# Mutating a minibinder against a DUF1819 domain-containing protein

The target was a DUF1819 domain-containing protein from Bacteroidales.

Target sequence: MSNKINSPYSAAMTGCGFMWEEMTNVLPLLMSDDSEALLKQEIIDNNYLMMRTEQTRKRAVAEFVKRYKAVPMYFWKSYQGFSKEAKIVAMYFVNLKCYKLFYDLHLNLVLKKWNSVHQSITKQDVLVEINEIAANDEFVCGWSEKTKGKVASSFLSFLKKAGFVKDMSETLSPIYLSDEEFAFYLKLGEAWFLDACLLQQYEINRIKQVAL

Starting binder: SKNLSEEEREEIKAEMEDILDEIDEIFERREEEGSGEVSKDENVKIAYDMLVGAFEKDEDMDDLIELMRENAGDDEELNDLIDRFEEKYNELR

All structures and binding effects described here were predicted by computation, not measured in a laboratory.

## Design 1: D21->S and I46->E

The mutations D21->S and I46->E made the predicted hold on the target far looser. In the starting binder, D21 on helix 1 hydrogen-bonded to target Q55, and I46 on helix 2 lay against target A11 and W143. The mutant could not be placed reliably. Burying a charge among nonpolar residues may have been costly, but neither mutation was tested alone.

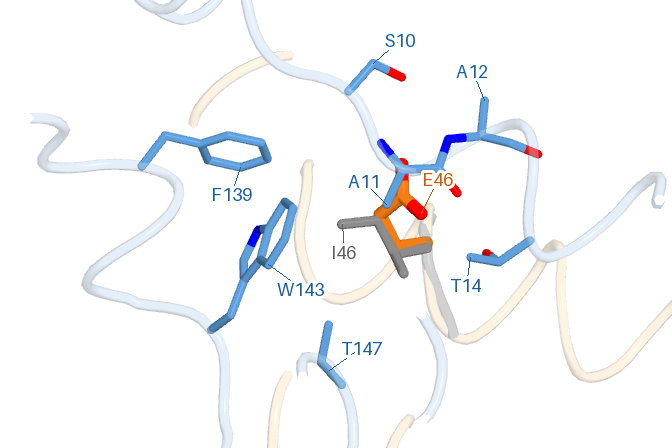
I46->E is overlaid on the earlier pose near target A11, F139 and W143, with the old side chain gray, the new one orange and target residues blue. Dashes in these pictures mark polar contacts in a single prediction; only those that persist from model to model count as bonds in the text.

## Design 2: K13->D

In the model, K13->D appeared to improve binding over the starting design. On helix 1, lysine had held a positive charge beside target R52, whereas aspartate formed a salt bridge with it. Turning repulsion into attraction probably outweighed the loss of binder E10's bridge to the same arginine. This became the working design.

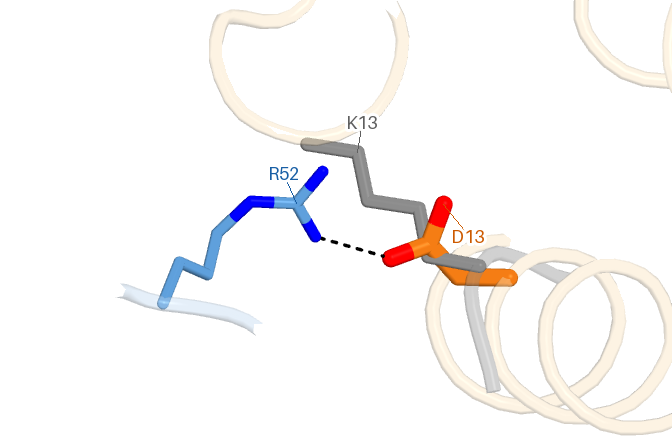
K13->D is shown beside target R52.

## Design 3: D21->A and E56->D

With D21->A and E56->D in place, the binder was expected to bind far better. Alanine gave up the hydrogen bond to target Q55. On helix 2, the shorter D56 kept hydrogen bonds to target R52 and T53, but lost the bond to target T56 and contact with target M51. These contacts did not explain the gain. Both mutations entered the working design.

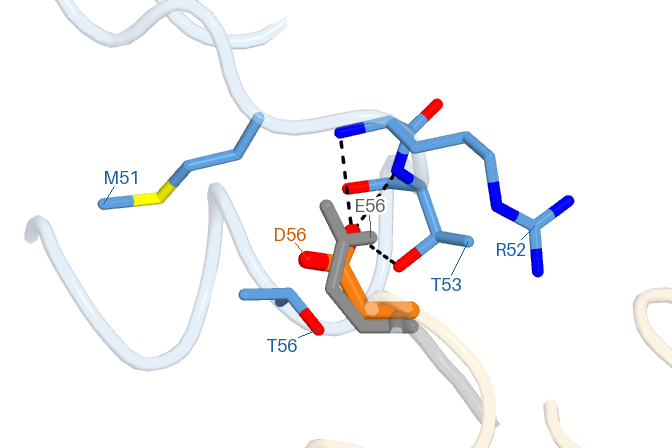
E56->D is shown with target M51, R52, T53 and T56.

## Design 4: V38->R and N43->R

Introducing V38->R and N43->R on helix 2 loosened the predicted hold. Position 38 lost contact with target I5, and position 43 rested against target W143 instead of hydrogen-bonding to it. Long, charged side chains may have suited these largely nonpolar partners poorly. Neither was kept.

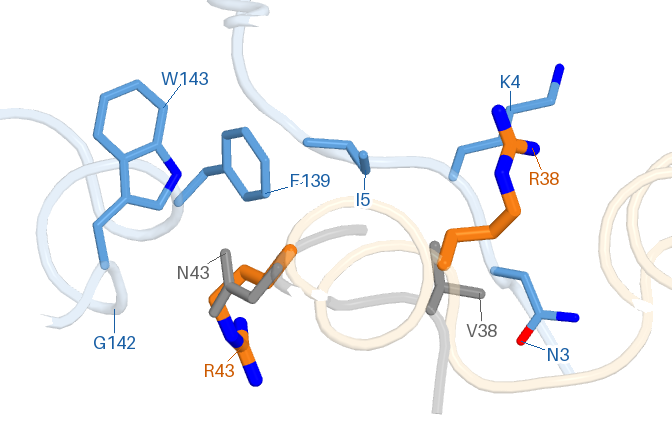
V38->R and N43->R are shown near target N3, K4, I5 and W143.

## Design 5: A21->E and R30->L

As modelled, A21->E and R30->L on helix 1 left the binder worse at binding. A21 had only grazed target Q55, while glutamate formed a salt bridge with target K58. Position 30 had no lasting target contact in either form. Binder E66 lost its bridge to target K146, perhaps offsetting the new one. The pair was dropped.

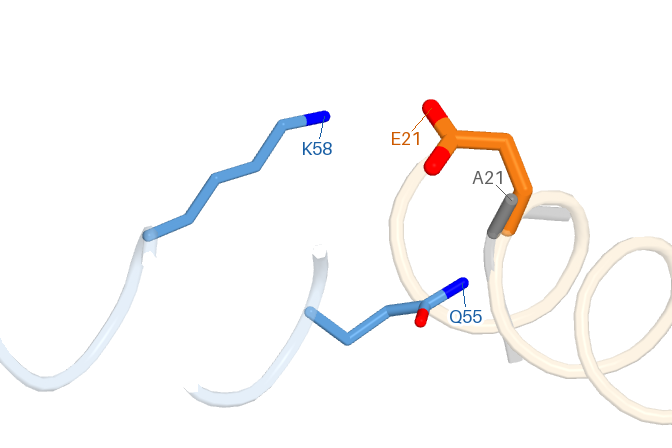
A21->E is shown with target Q55 and K58.

## Design 6: A21->D and E42->F

With A21->D and E42->F, predicted binding was far worse. Aspartate restored the hydrogen bond to target Q55. On helix 2, E42 had touched target I5 and F139, while phenylalanine met target A11, F139, W143 and T147. Binder N43 and I46 lost their interactions with target W143, suggesting that the ring displaced its neighbours. The working design was unchanged.

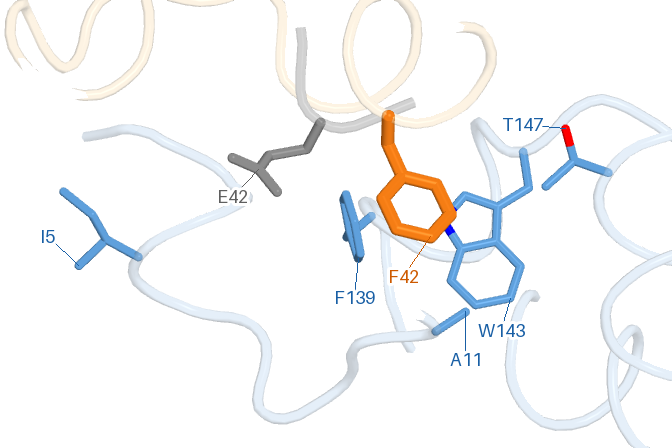
E42->F is shown among target I5, A11, F139, W143 and T147.

## Design 7: L67->I and N71->D

The helix 3 mutations L67->I and N71->D tightened the computed hold. Leucine had leaned on target K146, and isoleucine also reached target K150. Position 71 only brushed target S144 and T147 before and after, while binder N43 moved its hydrogen bond from target W143 to the backbone of target G142. A better fit against the lysines' hydrocarbon stems, or added negative charge near them, may have helped. Both mutations were carried forward.

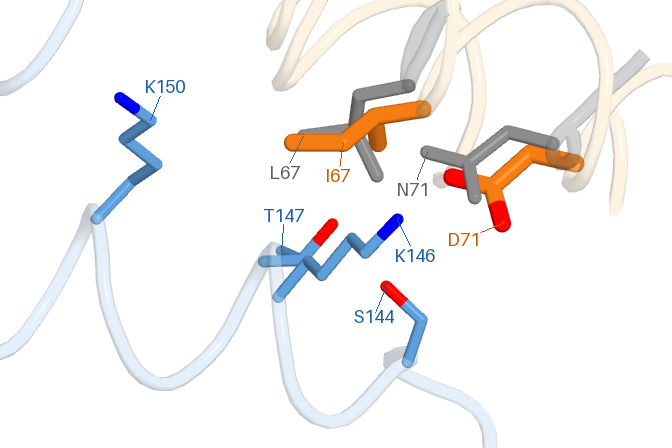
L67->I and N71->D are shown with target S144, K146, T147 and K150.

## Design 8: D13->F

In the model, D13->F appeared to weaken binding. The ring lay against target R52 and T53 but could not replace aspartate's salt bridge, and binder F55 and D56 lost backbone hydrogen bonds to that arginine. Charge pairing seemed more useful here than bulk, and D13 stayed.

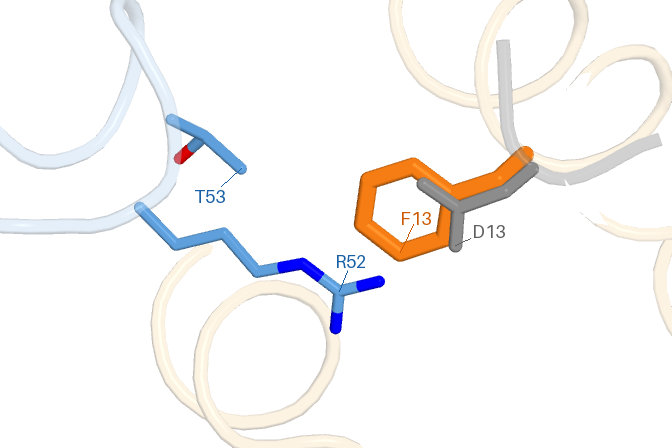
D13->F is shown beside target R52 and T53.

## Design 9: S39->R

With S39->R on helix 2, the binder was expected to bind worse. Serine had scarcely reached target I5, whereas arginine lay against it and formed a salt bridge with target E138. However, binder I46 lost contact with target T147, so accommodating arginine may have shifted the helix. The mutation was not kept.

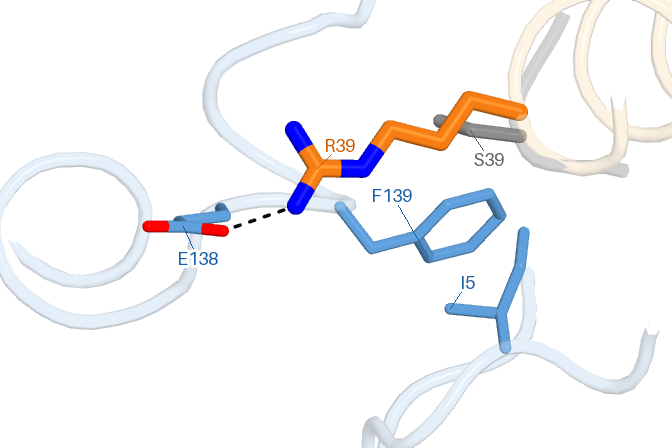
S39->R is shown with target I5, E138 and F139.

## Design 10: S39->R and D49->G

Combining S39->R with D49->G made the predicted hold far looser. R39 touched target I5 without bridging to target E138, and glycine removed D49's salt bridge to target R59. The drop exceeded that for S39->R alone, plausibly because of the missing bridge or glycine's tendency to destabilize helices. Both were discarded.

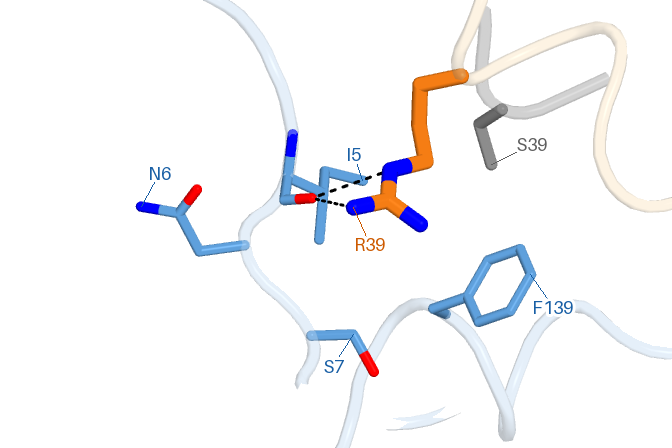
S39->R is shown near target I5, N6, S7 and F139.

## Design 11: N43->I and K57->R

As modelled, N43->I and K57->R left binding about the same. Isoleucine exchanged the hydrogen bond to target G142's backbone for packing against target F139, G142 and W143, apparently an even trade. Position 57 on helix 2 made no consistent target contact with either side chain. Neither mutation was adopted.

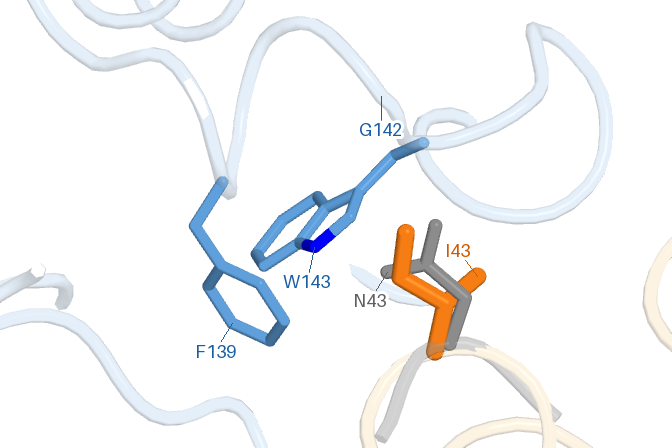
N43->I is shown with target F139, G142 and W143.

## Design 12: V52->M

With V52->M on helix 2, computed binding was far worse. Valine had fitted against target Q55 and R59, while methionine met target Q55 and T56. Binder D56 also lost a hydrogen bond to target T53, suggesting that the longer side chain disturbed its surroundings. Valine was retained.

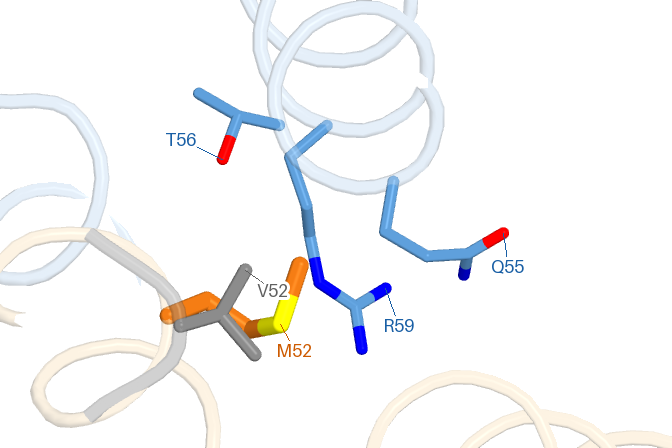
V52->M is shown with target Q55, T56 and R59.

## Design 13: D13->F and V38->A

Together, D13->F and V38->A greatly loosened the predicted hold. Phenylalanine again removed the salt bridge to target R52. Valine had contacted target N3 and I5, whereas alanine only skimmed the latter. The loss was larger than with D13->F alone, implying that valine's bulk mattered. The pair was rejected.

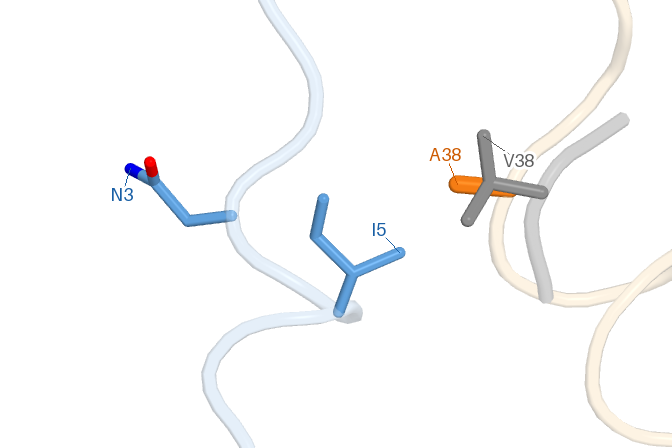
V38->A is shown beside target N3 and I5.

## Design 14: K57->R

In the model, K57->R alone left binding no better or worse. Lysine had no persistent target contact, and arginine merely grazed target G15. Keeping the same charge at a peripheral site probably changed little. K57 remained.

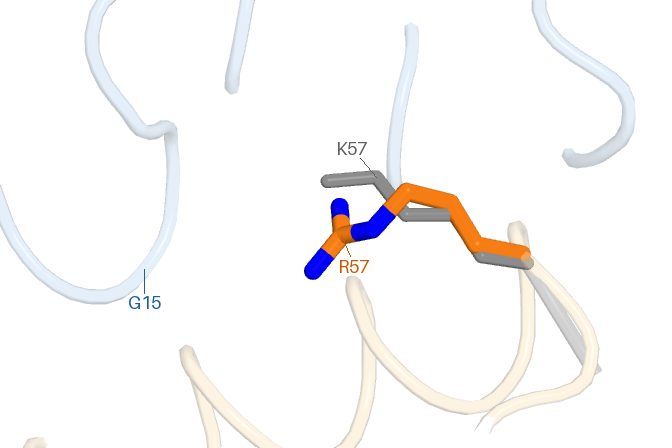
K57->R is shown near target G15.

## Design 15: V38->A and S39->R

With V38->A and S39->R, the binder was expected to bind far worse. Position 38 shifted from target N3 and I5 to target N3 and K4, while R39 contacted target I5. The result was poorer than for S39->R alone, again suggesting that alanine could not replace valine. Neither was carried forward.

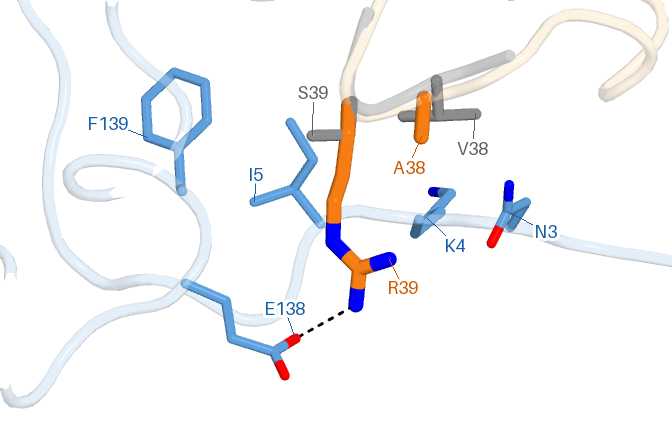
V38->A and S39->R are shown with target N3, K4, I5, E138 and F139.

## Design 16: S39->R and N43->I

Pairing S39->R with N43->I made the predicted hold neither tighter nor looser. R39 formed a salt bridge with target E138, and I43 again traded a hydrogen bond for contact with target F139, G142 and W143. Isoleucine seemed to offset arginine's penalty despite bringing no gain in design 11, so their effects may not have been additive. The working design stood.

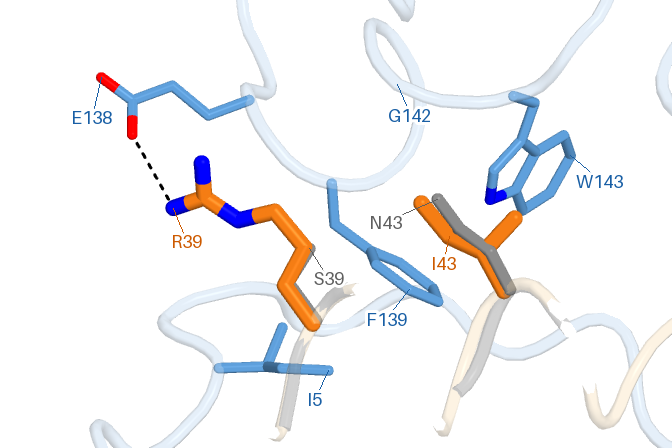
N43->I and S39->R are shown with target I5, E138, F139, G142 and W143.

## Design 17: F55->I

As modelled, F55->I on helix 2 left the binder far worse at binding. The backbone hydrogen bond to target R52 survived, but the ring's contact with target T53 vanished. Binder N43, I46 and D56 also lost interactions, suggesting that phenylalanine helped seat the whole helix. F55 was retained.

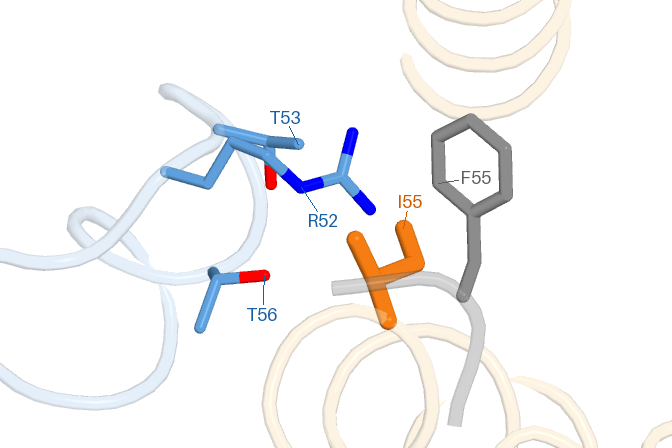
F55->I is shown with target R52, T53 and T56.

## What the target wanted from a binder

Design 7 was the best overall, with predicted binding far better than that of the starting binder. It carried K13->D, D21->A, E56->D, L67->I and N71->D.

Final binder: SKNLSEEEREEIDAEMEDILAEIDEIFERREEEGSGEVSKDENVKIAYDMLVGAFDKDEDMDDLIEIMREDAGDDEELNDLIDRFEEKYNELR

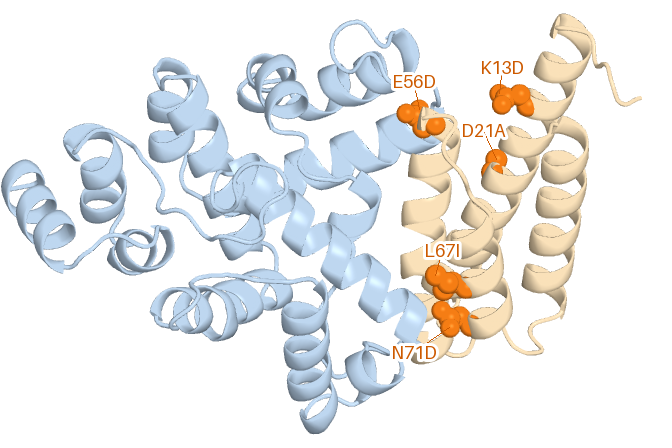
The final complex is shown with the target pale blue, the binder pale orange and side chains that differ from the start as orange spheres.

The predictions favored acidic side chains facing the target's basic ones. Binder D13 and D58 paired with target R52, binder D24 and D49 with target R59, and binder D63 and E66 with target K150 and K146, respectively. Along helix 2, they favored nonpolar side chains of matching size: V38 against target I5, I46 against target A11 and W143, V52 against target Q55 and R59, and aromatic F55 against target T53. Small A21 with hydrogen-bonding D56, and branched I67 with acidic D71, were supported only as pairs.

The predictions disfavored lysine or phenylalanine at binder position 13, methionine at 52, isoleucine at 55, and arginine at 39 unless I43 accompanied it. Paired mutations also cautioned against alanine or arginine at 38, an acid at 21 or 46, phenylalanine at 42 and glycine at 49. A new salt bridge did not by itself ensure tighter predicted binding, so the contacts lost elsewhere deserved as much attention as those gained.